# Tuning a minibinder against PTS system subunit IIABC

The starting design is a 77-residue minibinder that sits with its fifth helix against PTS system subunit IIABC from Gammaproteobacteria, possibly a single domain of that protein. All structures and binding outcomes here come from prediction, not measurement.

Target sequence: MKVKDSLKDSFDDSSANLFKLGAENIFLGRKAATKEEAIRFAGEQLVKGGYVEPEYVQAMLDREKLTPTYLGESIAVPHGTVEAKDRVLKTGVVFCQYPEGVRFGEEEDDIARLVIGIAARNNEHIQVITSLTNALDDESVIERLAHTTSVDEVLELLAGRK

Starting design: SSQELLDEIIRHYLKGQQQRTYAVMQKLAAADPEAKAIFDKYVGPYKDKIPKMSNMELTFLLGMPIEGFQHLMARRQ

Co-folded model of the target and the binder:
Amino acid sequence: MKVKDSLKDSFDDSSANLFKLGAENIFLGRKAATKEEAIRFAGEQLVKGGYVEPEYVQAMLDREKLTPTYLGESIAVPHGTVEAKDRVLKTGVVFCQYPEGVRFGEEEDDIARLVIGIAARNNEHIQVITSLTNALDDESVIERLAHTTSVDEVLELLAGRK
Amino acid sequence: SSQELLDEIIRHYLKGQQQRTYAVMQKLAAADPEAKAIFDKYVGPYKDKIPKMSNMELTFLLGMPIEGFQHLMARRQ
């Protein structure tokens, strides 16, 4: 790729560095009355982790107003508006578990138990989501993730799909 | 109209019918040059990968141009 932007992305091409998820990015047993509460928490953890600037939290709330980031199967992936892309400092996710669920859509059964906040620099979104969907396309894995009390189990299930 | 196509896109998107969402986006892009610019910006880099994407991957990808289409239509009002 020889276009002006081909120098790029600060992506590491190694699959070992494509998506980093550590215990510090995993928050189990959470409760939230509204999706806005869950989105704000995820955004605050992205700020705390150095993934985004503080303005990104409002961008995540703004993005959710356009269409829900609910993907089905108890999973929501809140992220910021495209206009806030320059607020992303590095690519990463925060994994937030809500065993009792949080409504993330207009339908009664649009309930998320896994709320995965995403910060991605340009072109890394697909690589991040591909890594997640390899684990999250299995309903039995989703059920374990939704109810586990073990951070190590989350790491094993998401990382072990390589 | 472009707004009618966008309404159809959003309807399919919310139902998880992402291959249909993509097909209607292509119709919108073909009919509306400003929408085409948005579509090419966000979807263009991944066109070769779309046949291999899961519905969940497509849902995430297609949310980006939908955001752009909504802003475009809002500016026209």

On that helix, the binder's M56, T59, F60 and L61 cover a largely nonpolar target patch that includes L71, I75, V77, H79, H125, I126 and I129, while binder E57 hydrogen-bonds to target T130. Farther along, binder E67, Q70 and H71 make polar contacts around target R63, L66, V82 and E83. From outside the helix, binder Y13, L14 and Y46 rest on target T67, P68 and I126, respectively.

Each step mutates the best design so far, the incumbent, and is compared with it. Mutations always refer to the binder.

## Step 1: E67P

Q: What does proline do at position 67, in helix 5?

A: The design becomes less likely to bind, by the model, and has no reliable pose. Glutamate forms a salt bridge with target R63 and a hydrogen bond to the backbone of target V82. Proline can make neither and may also distort the helix.

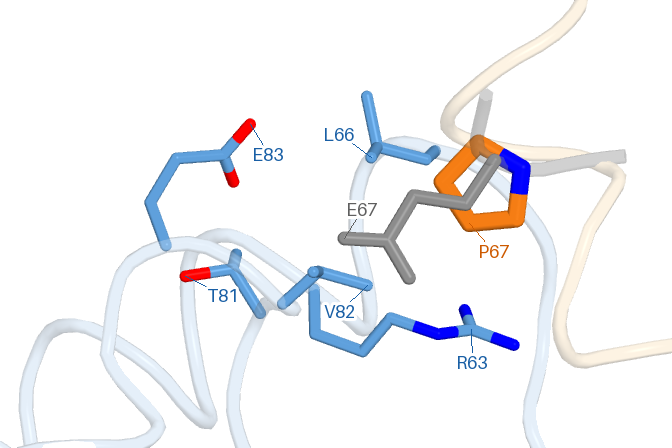
E67P beside target R63, L66, V82 and E83, with the old side chain gray, the new one orange and target residues blue. In every panel, a dashed line is a polar contact in that particular model; a bond that most other predictions lack is treated as absent in the text.

## Step 2: M56F+E67Q

Q: How does the helix 5 pair M56F+E67Q fare?

A: Predicted binding is far less likely, and no convincing pose emerges. Phenylalanine puts a rigid ring where methionine fits against target L71, I75 and T133, while glutamine removes the charge that pairs with target R63. Either could be responsible.

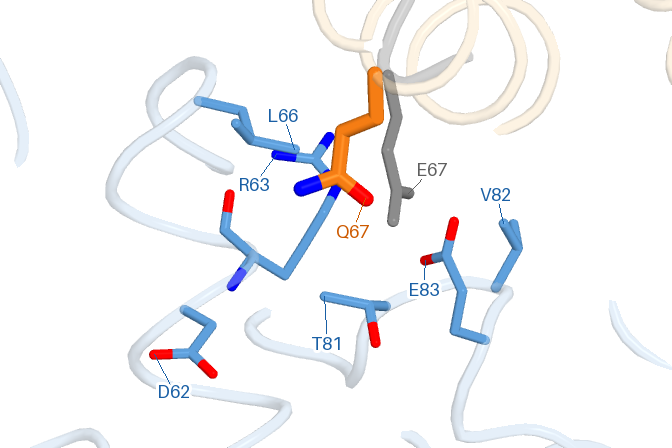
E67Q laid onto the earlier pose, near target R63, L66, V82 and E83.

## Step 3: T59V

Q: Threonine 59 in helix 5 touches target L71; what about valine?

A: By the model, this variant is less likely to bind, and its placement is uncertain. Valine has nearly the same shape and might seem a natural partner for leucine. The hydroxyl may matter, but the contacts do not show how.

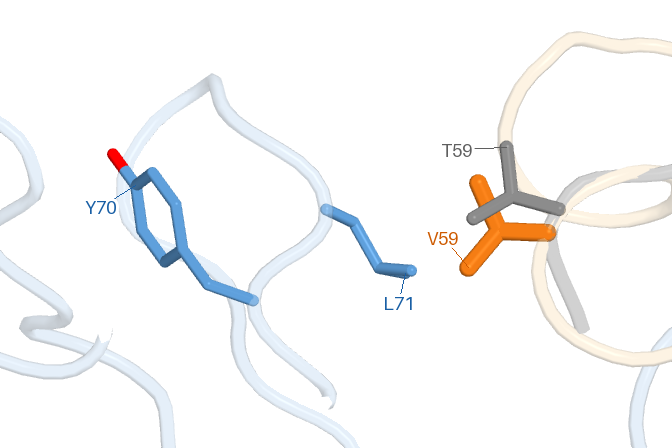
T59V with target Y70 and L71.

## Step 4: L61V

Q: What follows from shortening L61, in helix 5, to valine?

A: The predicted chance of binding is about the same. Both side chains lean on target I126, so a smaller nonpolar group seems sufficient. The incumbent stays.

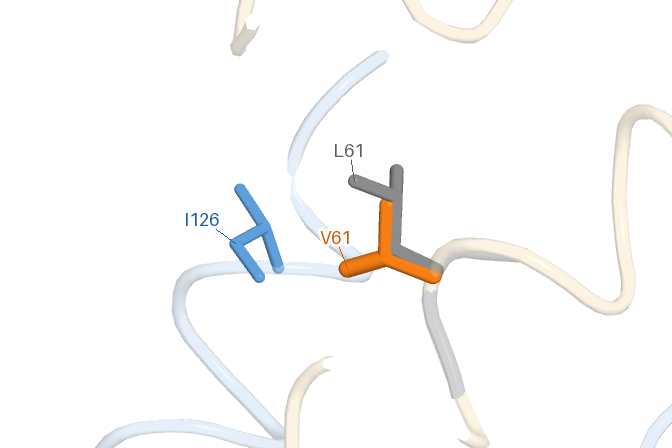
L61V next to target I126.

## Step 5: I10V

Q: And the similar trim I10V, in helix 1?

A: The model finds binding about as likely as before. Isoleucine has no lasting target contact and valine only grazes target T67, so little changes. The starting design remains the incumbent.

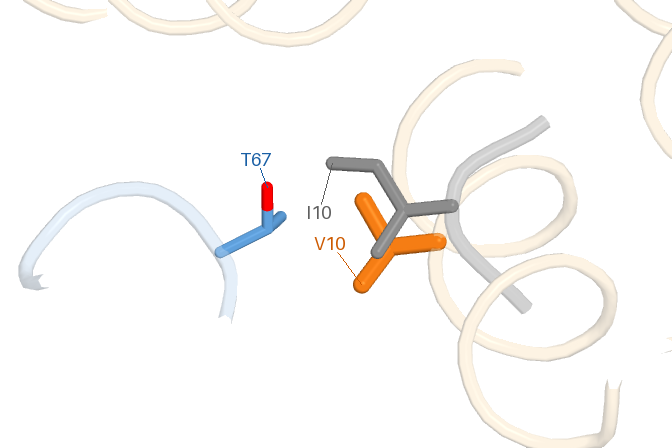
I10V near target T67.

## Step 6: H71K

Q: What happens when lysine replaces H71 in helix 5?

A: The design is far more likely to bind, by the model, and becomes the incumbent. Histidine hydrogen-bonds to target E83, whereas lysine lies against it and forms a salt bridge. A full positive charge probably suits this spot, especially with the binder's own E67 close to that acid. Binder E57 also gains a hydrogen bond to target T133.

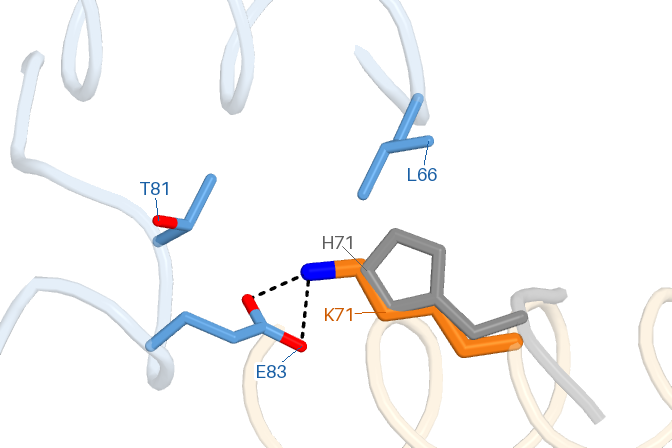
H71K with target L66, T81 and E83.

## Step 7: D48E

Q: Does lengthening the acid at position 48, in helix 4, matter?

A: Binding is no more or less likely in the model, so the incumbent holds. Neither residue keeps contact with the target. The bond from binder E57 to target T133 disappears, which suggests it is dispensable.

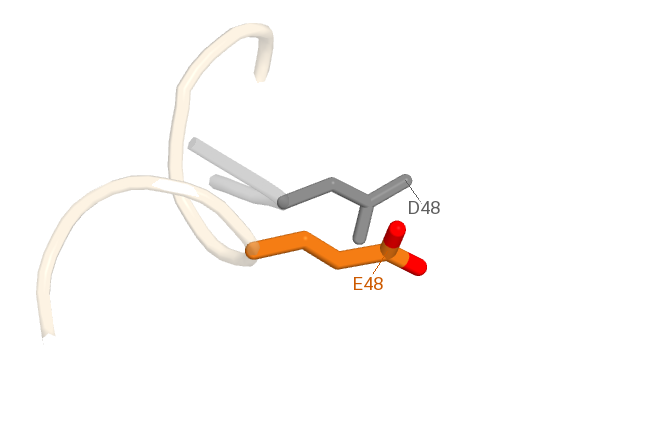
D48E, with no target residue close enough to draw.

## Step 8: L14V+L61Q

Q: What comes of combining L14V in helix 1 with L61Q in helix 5?

A: The pair is much less likely to bind, by the model. Valine keeps leucine's contacts with target P68 and E106. Glutamine trades packing on target I126 for a hydrogen bond to target H125, and binder F60 loses I126 too. Weaker nonpolar coverage is a plausible cause, though the mutations are not separated.

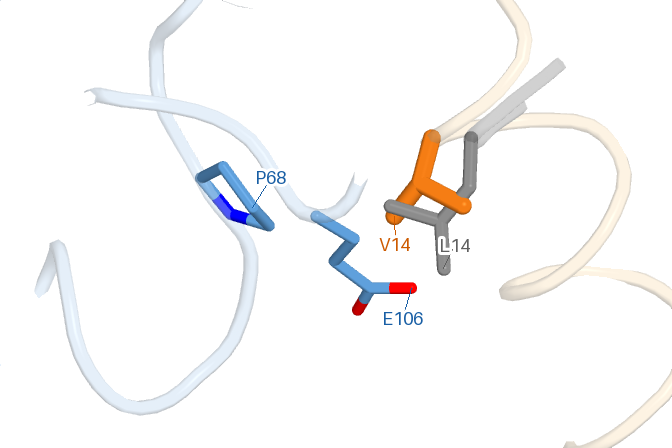
L14V against target P68 and E106.

## Step 9: M56L

Q: How does leucine do in place of M56, in helix 5?

A: Here the model makes binding far less likely. Leucine retains methionine's contacts with target L71, I75, T133 and L136 but misses target E73, and binder E57 loses its bond to T133. These small differences do not readily explain so large a drop.

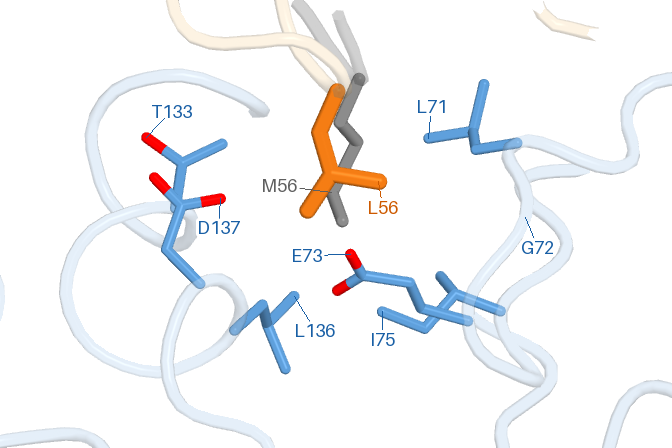
M56L among target L71, E73, I75, T133 and L136.

## Step 10: F60L

Q: What if F60, in the middle of helix 5, becomes leucine?

A: Predicted binding becomes much less likely. The ring spans target L71, V77, H79, H125, I126 and I129, while leucine reaches only H125 and I129. Binder M56 also loses target I75 and T133. In this background, the smaller residue appears to loosen the whole patch.

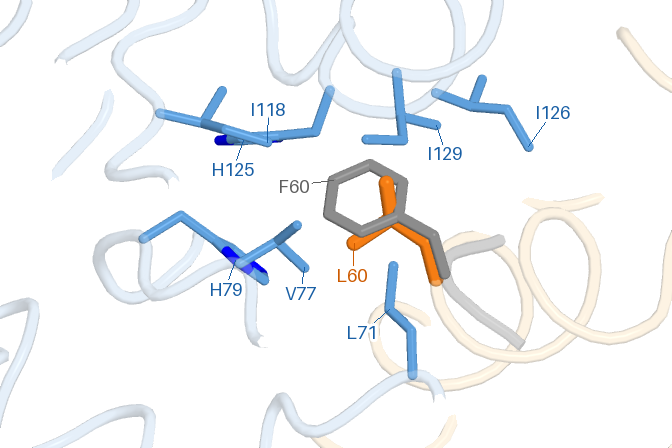
F60L facing target L71, V77, H79, H125, I126 and I129.

## Step 11: Q70I

Q: How does isoleucine serve at position 70 of helix 5?

A: By the model, the variant is far less likely to bind. Both residues touch target L66, but only glutamine can hydrogen-bond to its backbone. The pose shifts, suggesting that this bond helps position the helix.

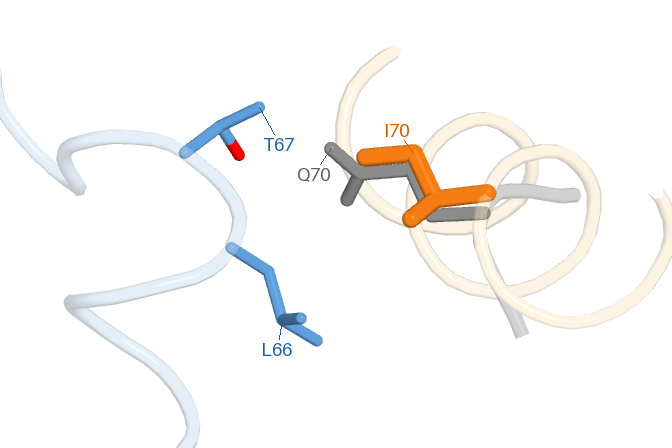
Q70I beside target L66 and T67.

## Step 12: L61K

Q: What does a lysine do at position 61?

A: It leaves the design much less likely to bind, by the model, with no dependable pose. A charged group replaces the leucine resting on target I126. Since valine is tolerated and the glutamine-containing pair fares badly, this position probably favors nonpolar residues.

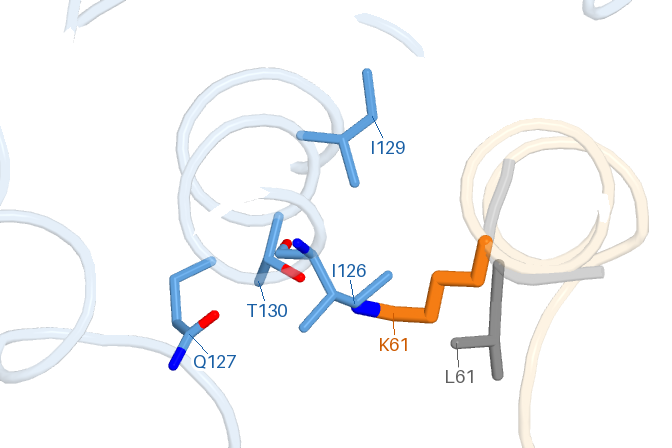
L61K laid onto the earlier pose, near target I126, Q127, I129 and T130.

## Step 13: E67R

Q: What is the effect of reversing the charge with E67R?

A: Binding is less likely in the model. The binder adopts a different pose, in which arginine pairs with target D12 and touches target N134 and D137, abandoning glutamate's contacts with target R63 and V82. All three replacements tried here remove the acid and lose or change the pose, so it probably acts as an anchor.

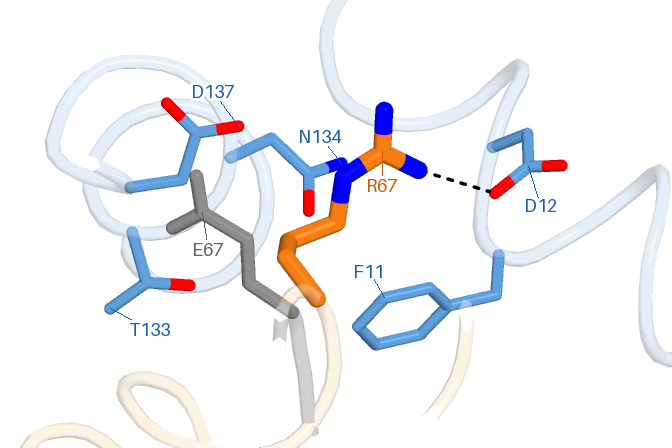
E67R near target D12, N134 and D137, with the old binder laid onto the new pose.

## Step 14: L14N

Q: How does asparagine compare with L14 in helix 1?

A: The model rates it far less likely to bind. Asparagine still touches target E106 but loses target P68, whose nonpolar ring probably suits leucine better. The H71K design remains the incumbent.

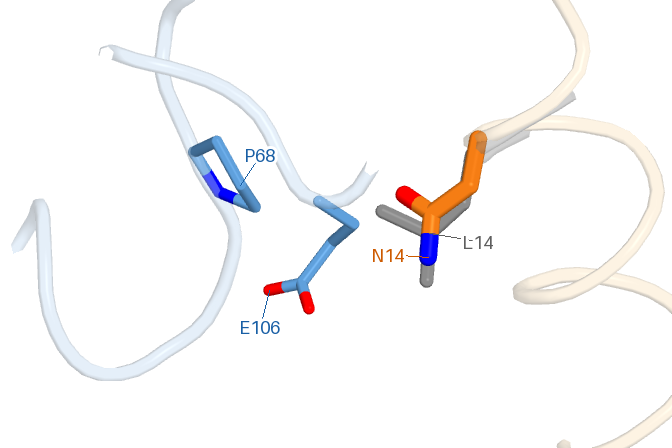
L14N with target P68 and E106.

## Step 15: Q18R

Q: What does arginine do in place of Q18, in helix 2?

A: This design is more likely to bind, by the model, and takes over as incumbent. Neither residue touches the target consistently, and binder E57 loses its bond to target T133, so contacts do not explain the gain. Longer-range attraction to target acids is one possibility.

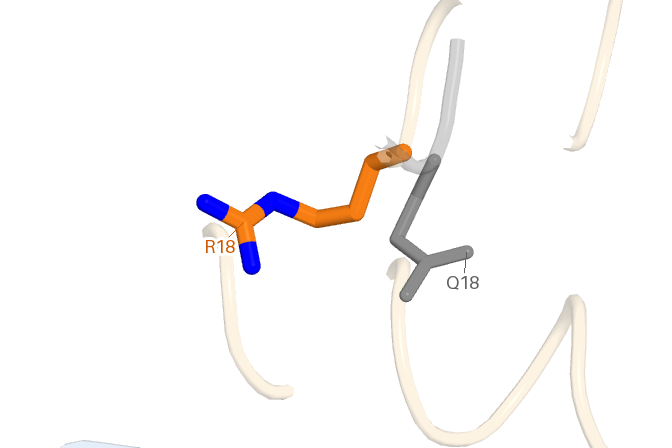
Q18R, with no target residue near enough to show.

## Step 16: M56W

Q: What happens with tryptophan at position 56?

A: Binding becomes far less likely, by the model. Tryptophan keeps target I75, T133 and L136 and adds E73, D137 and I142, but gives up methionine's contact with target L71. The bulky ring may sit poorly despite touching more residues.

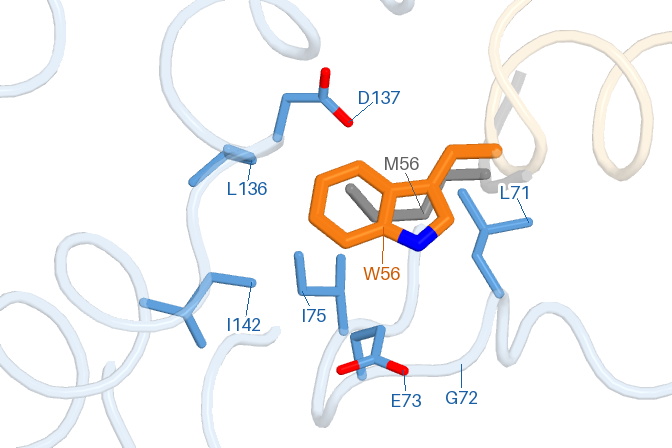
M56W among target L71, E73, I75, L136, D137 and I142.

## Step 17: M56L

Q: How does M56L fare with R18 present?

A: This time the model finds binding more likely, and the variant becomes the incumbent. Leucine keeps methionine's contacts with target L71, I75, T133 and L136 and adds target E73. Only Q18R distinguishes this sequence from that of step 9, so leucine's predicted value depends on its background, for reasons the contacts leave unclear.

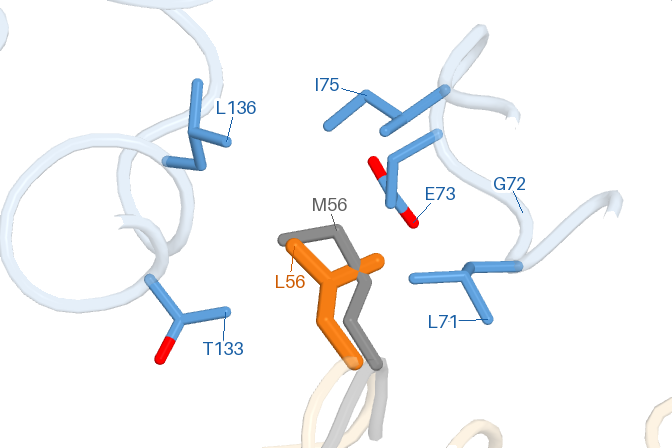
M56L with target L71, E73, I75, T133 and L136.

## Step 18: F60D

Q: What results from placing aspartate at position 60?

A: The design is much less likely to bind, by the model, and finds no trustworthy pose. A short, charged side chain replaces the ring covering target L71, V77, I126 and I129. Burying an acid on that nonpolar surface is probably costly.

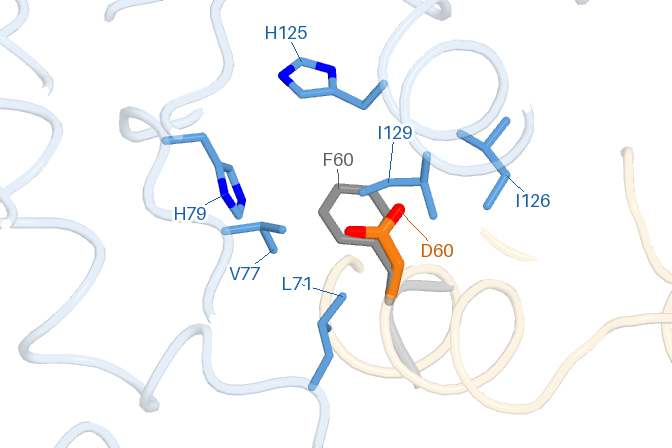
F60D laid onto the earlier pose, facing target L71, V77, H79, H125, I126 and I129.

## Step 19: F60L+P65A

Q: What do F60L+P65A, both in helix 5, do together?

A: They make binding more likely, by the model, and give a new incumbent. Leucine gives up target V77 and H79 but holds target L71, H125, I126 and I129, more than in step 10. Position 65 has no regular target contact with either residue, though alanine may make the helix more regular. Binder R18 gains a hydrogen bond to the backbone of target L71, and binder Y46 gains one to target Q127. Neither mutation is tested alone in this background, so neither gets the credit.

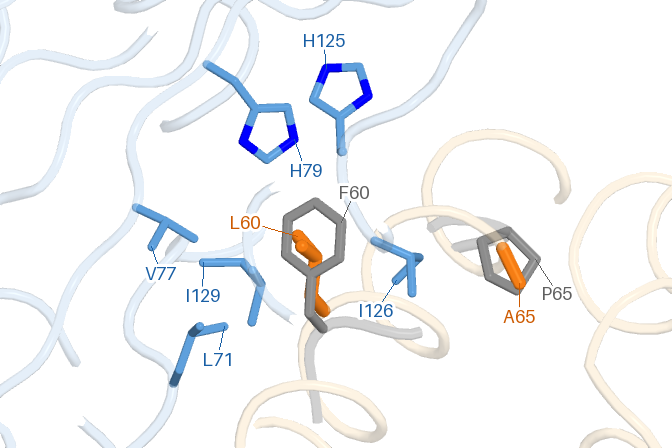
F60L+P65A, with target L71, V77, H79, H125, I126 and I129.

## The resulting design

The overall best carries Q18R+M56L+F60L+P65A+H71K. By the model, it is far more likely to bind than the starting design, and its interface is predicted with confidence.

Final sequence: SSQELLDEIIRHYLKGQRQRTYAVMQKLAAADPEAKAIFDKYVGPYKDKIPKMSNLELTLLLGMAIEGFQKLMARRQ

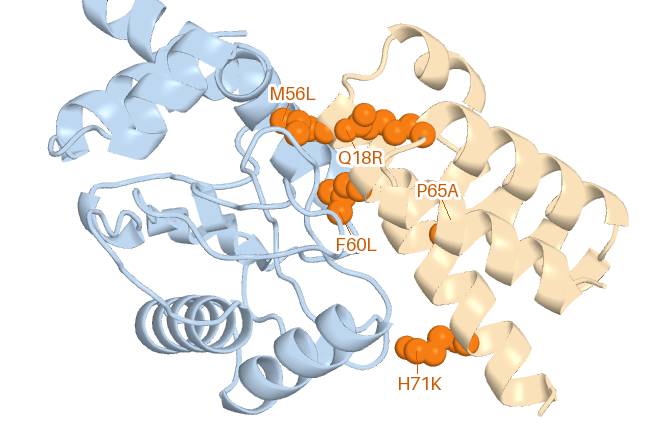
The final complex, with the target pale blue, the binder pale orange and side chains that differ from the start as orange spheres.

## What this target wants

The predictions favor a helix that covers the target's L71, I75, I126 and I129 with nonpolar side chains. Binder position 56 takes methionine or leucine, and 60 phenylalanine or leucine, with leucine helping only in certain sequence combinations. Position 61 accepts leucine or valine, while 59 prefers threonine to valine.

At the helix's polar end, the predictions favor binder E67 against target R63, Q70 bonded to the backbone of target L66, and K71 paired with target E83. Outside the helix, they favor leucine at 14 over target P68 and arginine at 18.

They argue against tryptophan at 56, an acid at 60, lysine at 61, asparagine at 14, and removing the acid at 67 or the amide at 70.